The starting design is an antibody Fv that sits against strands and loops of a bacterial DUF1653 domain-containing protein.

Target: MGEKKLGKYIHYKGNLYEIIAFGKHSENLEDMVIYKALYESEEFGKDMIWIRPEKNFFEMVEINGIKKARFTFLE

Starting design: VH: EVQLQQSGAELVRPGALVKLSCKASGFTYTKNVTHWVKQRPEQGLEWIGRIFSGSGKTIYDPKFQGKASITADTSSNTAYLQLSSLTSEDTAVYYCARDSDEGLNYVMQYWGQGTSVTVSS VL: DIQMTQSPASLSVSVGETVTITCRASENIDVFLAWYQQKQGKSPQLLVYAARYLLDGVPSRFSGSGSGTQYSLKINSLQSEDFGNYYCQHIHYDSPNTFGGGTKLEIK

Folding the sequences together gives this model.
Amino acid sequence: MGEKKLGKYIHYKGNLYEIIAFGKHSENLEDMVIYKALYESEEFGKDMIWIRPEKNFFEMVEINGIKKARFTFLE
Amino acid sequence: EVQLQQSGAELVRPGALVKLSCKASGFTYTKNVTHWVKQRPEQGLEWIGRIFSGSGKTIYDPKFQGKASITADTSSNTAYLQLSSLTSEDTAVYYCARDSDEGLNYVMQYWGQGTSVTVSS
Amino acid sequence: DIQMTQSPASLSVSVGETVTITCRASENIDVFLAWYQQKQGKSPQLLVYAARYLLDGVPSRFSGSGSGTQYSLKINSLQSEDFGNYYCQHIHYDSPNTFGGGTKLEIK
């Protein structure tokens, strides 16, 4: 928990991602995670690069009454 | 409850063609990845290929190029495996398998019961 | 394409022992690896994906590990229901999804 590391992660829905960088939102200075999908989807194609707030990336979520990490570190 | 229901056993002659089906039920999403796997008697698992049902995009193991044809019908939530020019080497149980309902991690979480194909002269 | 070499081919052990099954890839497959169990007369069942992520409902005595070209499945305190065949598989969206040759786990 709270371990900000580059590397591979599993989203709680089972999709694989890789954090490739940490950065700052240039206007509001919010800490951001830059991460790559390790899959192909019809909507977004291969290896889409996503960005979300760091706080949101590392938070716990509630799924069907059970708390899970939004993303779980693999390596 | 999620389920993959495969078509019944096939007894066929060499040189024939067979088309196997795999109907998915209990899934929320109809567009998903479906795999086909071969297992000869007393042998290991051989991956044949997969299809992304939404686009129809397929990938095959090179050993099955020209032997296998994978298709899908999104409206009936059914995937198909067609095997051509059958020989005794094609005698096997054939499984279909699918990824999770929400994931695109390409693992085979859900499996059909298998379809036995017997090629005999 | 990528070759998966699994060892041992068979193993005879007693209930309560600890077992390690290995899988070697012919090239770096990153974490794109899954483990399956197949009991006699049944369809295979997924145990582990992404090399080390245990599927919900799989007993915690199972664990996956490895990176690069070398991967392992470990079973601690083996139970009678754990006997059967085990397969590793390379899983990637852009390549063939090759299985290892399998490991038959038998009661001693």

All structures and binding outcomes here are computed, and none has been checked by experiment. Binder residues are marked HC (heavy chain) or LC (light chain), numbered sequentially along each chain rather than by an antibody scheme.

CDR-H1 and CDR-H2 face an acidic target loop carrying E40 and E42, while CDR-H3 lies against target K13 to N15 and Y39. The light chain covers the target's hydrophobic I10, L16, L38 and L74, with CDR-L1 near target K8 and E75 and CDR-L3 near target K46 and D47. Each trial mutates the incumbent, the best design so far.

Does HC K31->L / LC Y49->K sacrifice binding strength? Yes, the predicted loss is large, and the starting design stays. HC K31 in CDR-H1 forms a salt bridge with target E42, and the framework residue LC Y49 rests on target I10 and G14. The variant cannot be placed reliably on the target. Removing a paired charge and putting lysine beside a hydrophobic surface could each contribute.

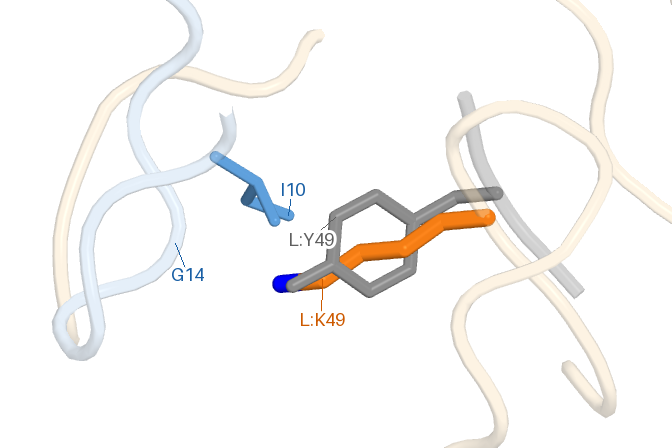
LC Y49->K beside target I10 and G14, with the old side chain gray, the new one orange and target residues blue. Only one of the repeated predictions is pictured each time, with dashes for its possible hydrogen bonds; the text follows the consensus of the predictions, so the two can differ.

How does LC D30->S affect the thermodynamic favourability of binding? Predicted favourability goes up, and this becomes the incumbent. The CDR-L1 aspartate forms a salt bridge with target K8 but also lies near the negative target E75. Serine hydrogen-bonds to both, so relief from repulsion probably outweighs the lost bridge. Nearby, LC V31 gains contact with target L74, though some contacts elsewhere are lost.

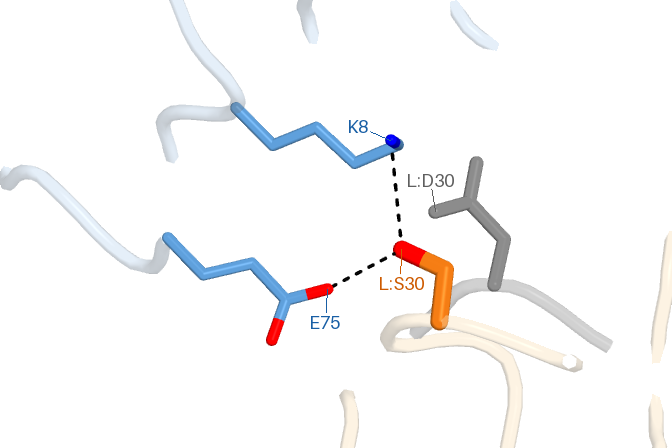
LC D30->S with target K8 and E75.

Would one expect HC F52->M to bind less well than the incumbent? No, better binding is expected, and the mutation is carried forward. Both side chains at this CDR-H2 position lie against target E40, S41 and E42. With methionine, HC G54 and HC S55 gain backbone hydrogen bonds to target E42, suggesting that a flexible side chain lets the loop settle better than a rigid ring does.

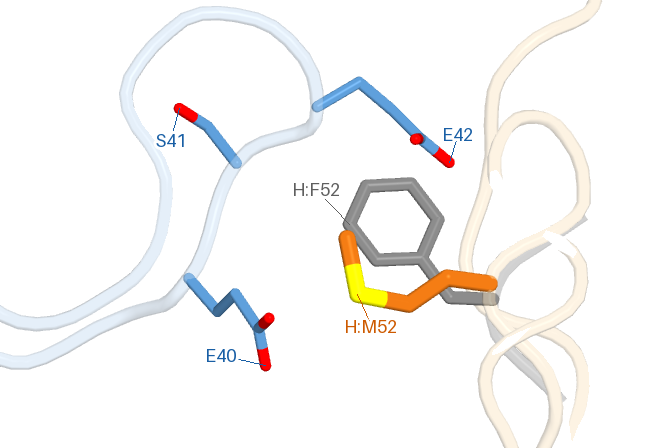
HC F52->M with target E40, S41 and E42.

How should LC S30->D rank against the incumbent? Below it in predicted binding, so serine stays. Restoring aspartate trades the hydrogen bonds to target K8 and E75 for the original salt bridge and its neighbouring like charge. This supports the idea that a salt bridge must be judged together with the charges around it.

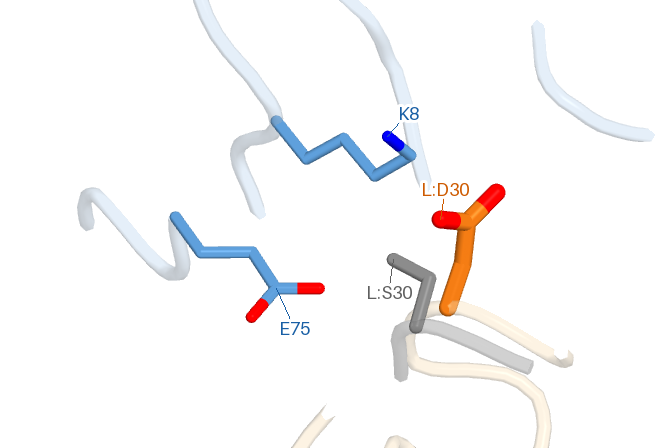
LC S30->D with target K8 and E75.

Is LC S30->N affinity-enhancing, affinity-reducing or neutral? It is predicted to reduce affinity and is dropped. Asparagine makes only glancing contact with target K8 and E75, where serine hydrogen-bonds to both. Being neutral and polar is apparently not enough, and the small hydroxyl seems to fit better than the larger amide.

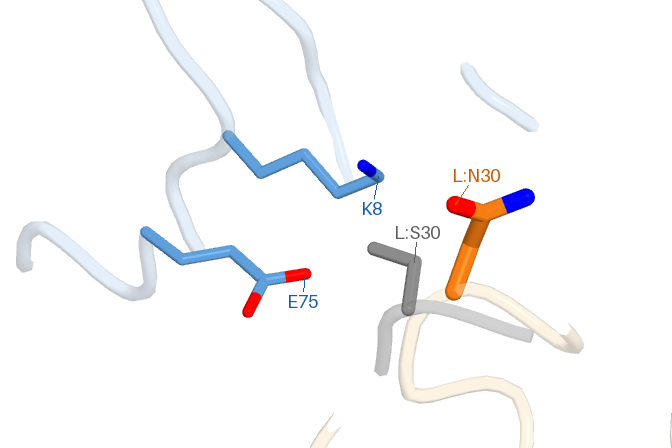
LC S30->N with target K8 and E75.

Does LC Y53->T / LC Y93->D cost binding strength? Yes, predicted strength falls sharply, and neither mutation is kept. In CDR-L2, threonine retains the tyrosine's contact with target I10 but loses L74. In CDR-L3, LC Y93 spans target L38, Y39, K46 and D47 and hydrogen-bonds to D47, whereas aspartate offers only a salt bridge to K46. Losing that broad coverage is a plausible cause, though the pair does not isolate it.

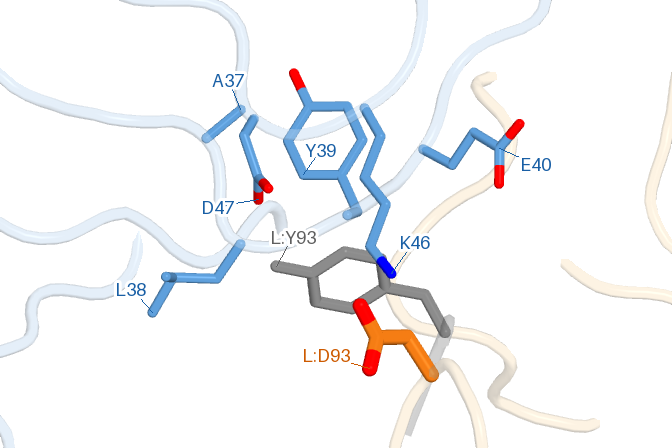
LC Y93->D with target L38, Y39, K46 and D47.

What does HC G103->L do to the favourability of binding? It is about unchanged in the prediction, and the incumbent stands. This CDR-H3 glycine makes backbone-to-backbone hydrogen bonds with target G14 and N15. Leucine instead leans on target G14, while its neighbour HC L104 shifts from target G14 to Y39. New packing may roughly repay the lost hydrogen bonding.

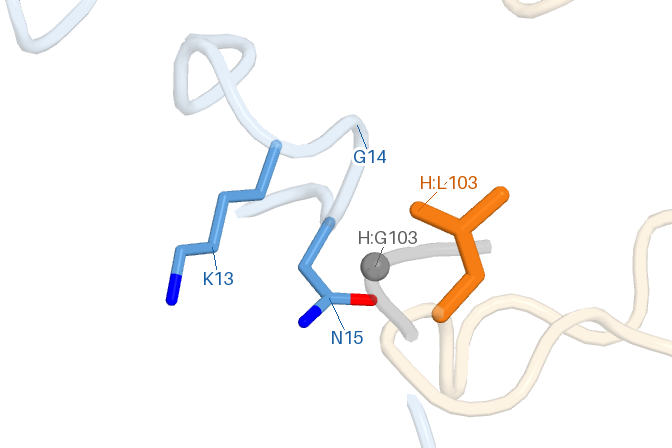
HC G103->L with target K13, G14 and N15.

Should one anticipate weaker binding from LC F32->I? Yes, much weaker binding is predicted, so phenylalanine stays. Its ring in CDR-L1 touches both target L16 and L38, while isoleucine reaches only L16, and some CDR-H3 contacts also shift. Both residues are hydrophobic, which suggests that the ring's reach and flat shape matter here.

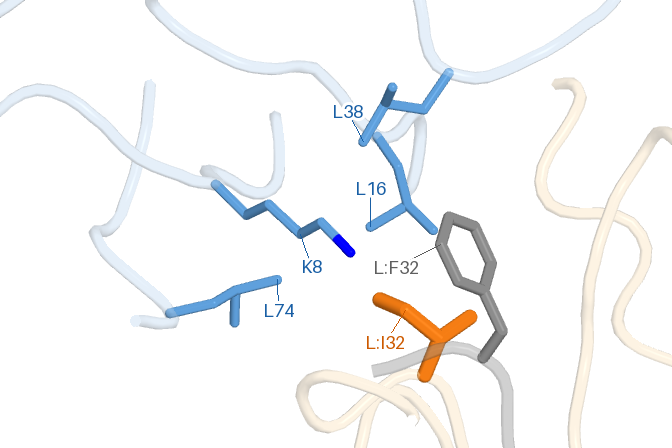
LC F32->I with target K8, L16, L38 and L74.

Where does LC Y49->W rank against the incumbent? About level in predicted binding, and it is not adopted. Tyrosine rests on target I10, whereas tryptophan contacts target L16 and hydrogen-bonds to the backbone of target G14. This framework position seems able to use either aromatic side chain, exchanging one set of contacts for another.

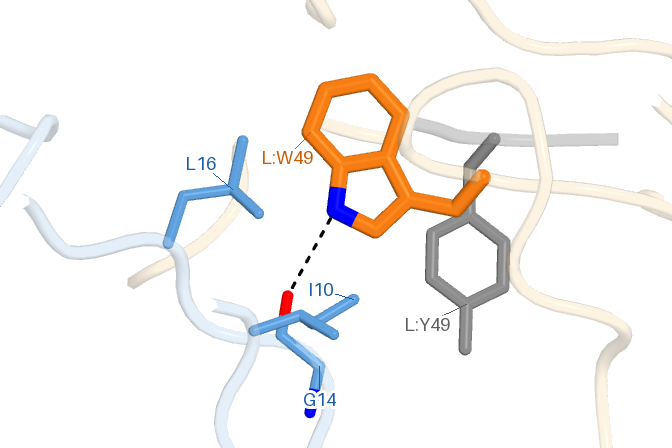
LC Y49->W with target I10, G14 and L16.

How should the effect of HC S55->V / LC Y93->P on affinity be classified? As strongly reducing in the prediction, so the pair is discarded. In the incumbent, HC S55 in CDR-H2 makes a backbone hydrogen bond to target E42, and LC Y93 covers the patch around target Y39 and D47. No dependable binding arrangement emerges for the variant. Proline removes the aromatic ring and may distort CDR-L3, but valine could also share the blame.

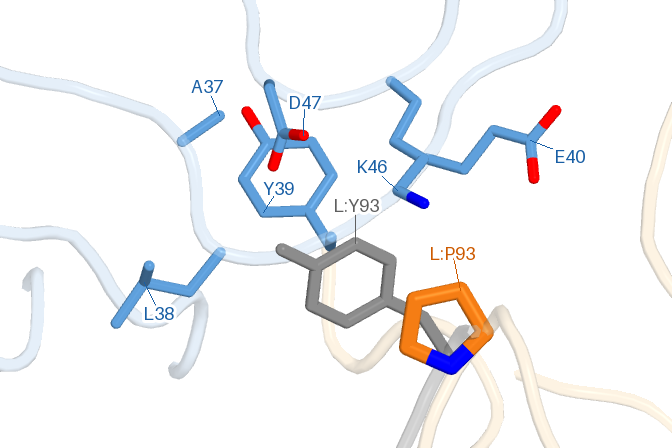
LC Y93->P with target L38, Y39, K46 and D47.

Is binding strength sacrificed by HC S53->T / LC Y53->V? No, predicted strength improves, and both mutations join the incumbent. HC position 53, in CDR-H2, only grazes target E42 with either side chain. LC V53 keeps the contact with target I10 and gives up L74, while neighbouring LC R52 swaps a hydrogen bond to the target F73 backbone for a salt bridge with target E75. That rearrangement may help, but neither mutation can take the credit alone.

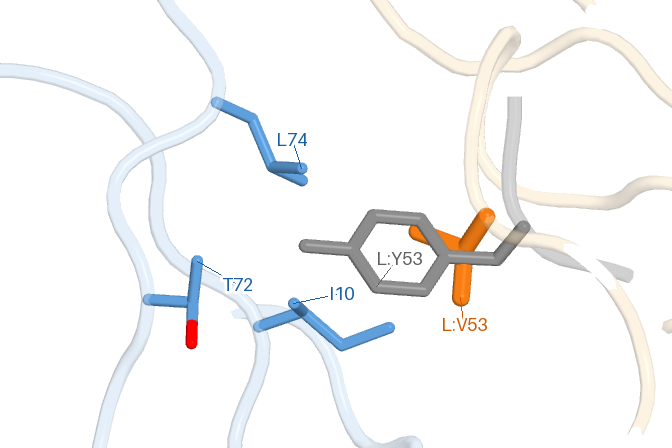
LC Y53->V with target I10, T72 and L74.

How does the favourability of binding respond to HC R50->P / LC V53->L? It is predicted to go down, and the incumbent holds. The CDR-H2 arginine only brushes target E40, and proline makes no lasting contact. Leucine adds target L74 to valine's contact with I10. Meanwhile CDR-H3 rearranges: HC N105 gains contacts along target G14 to L16, but HC Y106 loses its hold on target Y39 and the E40 backbone. Proline may disturb the heavy-chain loops, although its effect is not separated from leucine's.

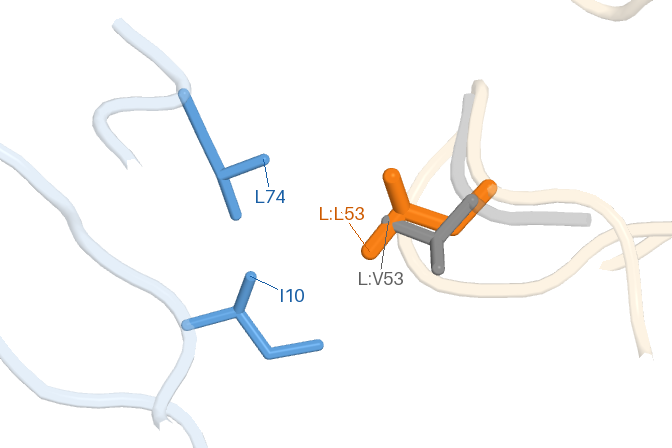
LC V53->L with target I10 and L74.

Would HC L104->M / LC Y93->L be expected to bind less well than the incumbent? Yes, far weaker binding is expected, and both are dropped. HC L104 in CDR-H3 lies on target Y39 and S41, while methionine touches target G14 instead. LC L93 meets only target E40, losing the tyrosine's broad packing and its hydrogen bond to target D47. Both positions thus let go of target Y39, and either could drive the decline.

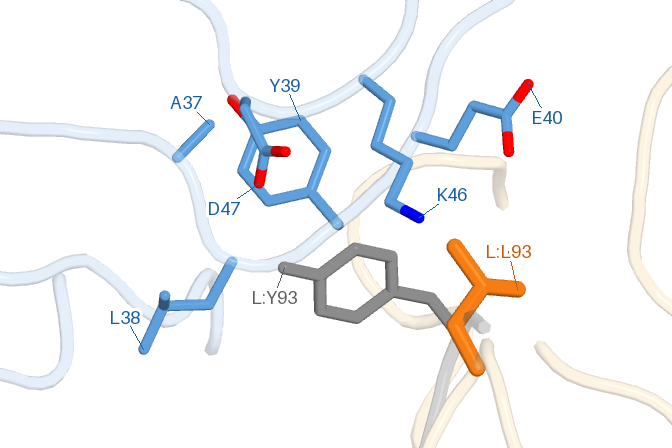
LC Y93->L with target L38, Y39, E40, K46 and D47.

How does HC S100->G rank against the incumbent? Above it in predicted binding, so glycine is carried forward. Neither residue at this CDR-H3 position makes a stable target contact. Elsewhere LC Y49 gains contact with target G14, and HC Y106 loses a hydrogen bond to the target E40 backbone. The contacts do not explain the gain, though extra backbone freedom is one possibility.

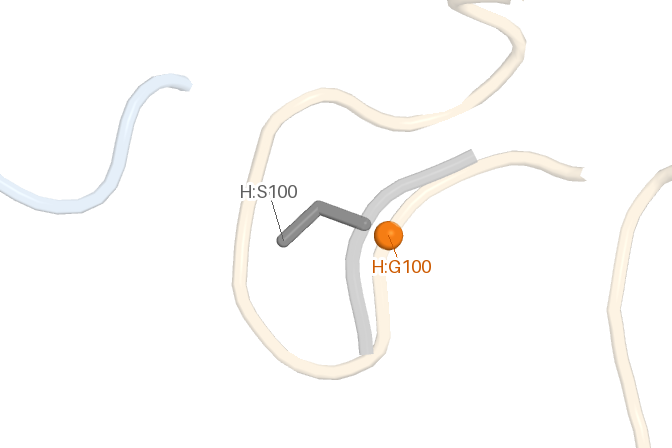
HC S100->G, with no target residue close enough to be drawn.

Does HC M52->L / LC R52->S enhance affinity, reduce it or leave it alone? It reduces predicted affinity and is not kept. Methionine spans target E40, S41 and E42, while branched leucine touches only E40. In CDR-L2, arginine lies against target L74, hydrogen-bonds to its backbone and pairs with target E75, whereas serine scarcely reaches L74. Both sites lose contacts, so their shares of the decline are unknown.

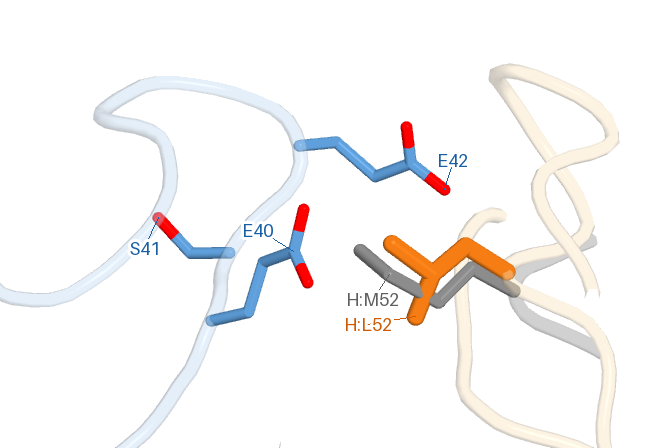
HC M52->L with target E40, S41 and E42.

The best design overall carries HC F52->M / HC S53->T / HC S100->G / LC D30->S / LC Y53->V. It is predicted to bind far better than the start, with a confidently modelled interface.

Final design: VH: EVQLQQSGAELVRPGALVKLSCKASGFTYTKNVTHWVKQRPEQGLEWIGRIMTGSGKTIYDPKFQGKASITADTSSNTAYLQLSSLTSEDTAVYYCARDGDEGLNYVMQYWGQGTSVTVSS VL: DIQMTQSPASLSVSVGETVTITCRASENISVFLAWYQQKQGKSPQLLVYAARVLLDGVPSRFSGSGSGTQYSLKINSLQSEDFGNYYCQHIHYDSPNTFGGGTKLEIK

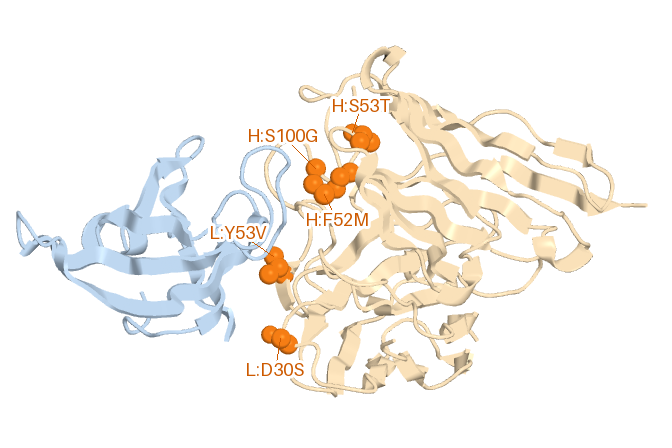
The whole final complex, with the target pale blue, the binder pale orange and side chains that differ from the start as orange spheres.

For this target, the predictions favour aromatic side chains around target L38. Phenylalanine at LC 32 is the clearest case. Tyrosine at LC 93 also looks important, since every variant replacing it fares far worse, although each carries another mutation. Near target I10 there is more latitude: LC 49 accepts tyrosine or tryptophan, and valine serves at LC 53 alongside HC T53.

Between target K8 and E75, the predictions favour a small hydroxyl at LC 30 over aspartate or asparagine, and the best design keeps LC R52 reaching target L74 and E75. Along the target's acidic loop, they favour flexible methionine at HC 52, with HC K57 paired to target E40. CDR-H3 holds target K13 to N15 and Y39, and does better with glycine than serine at HC 100, away from direct contact. They argue against shrinking the aromatic anchors or placing an acid beside target E75. More tentatively, because the evidence comes from paired mutations, they disfavour lysine at LC 49 and proline at HC 50 or LC 93.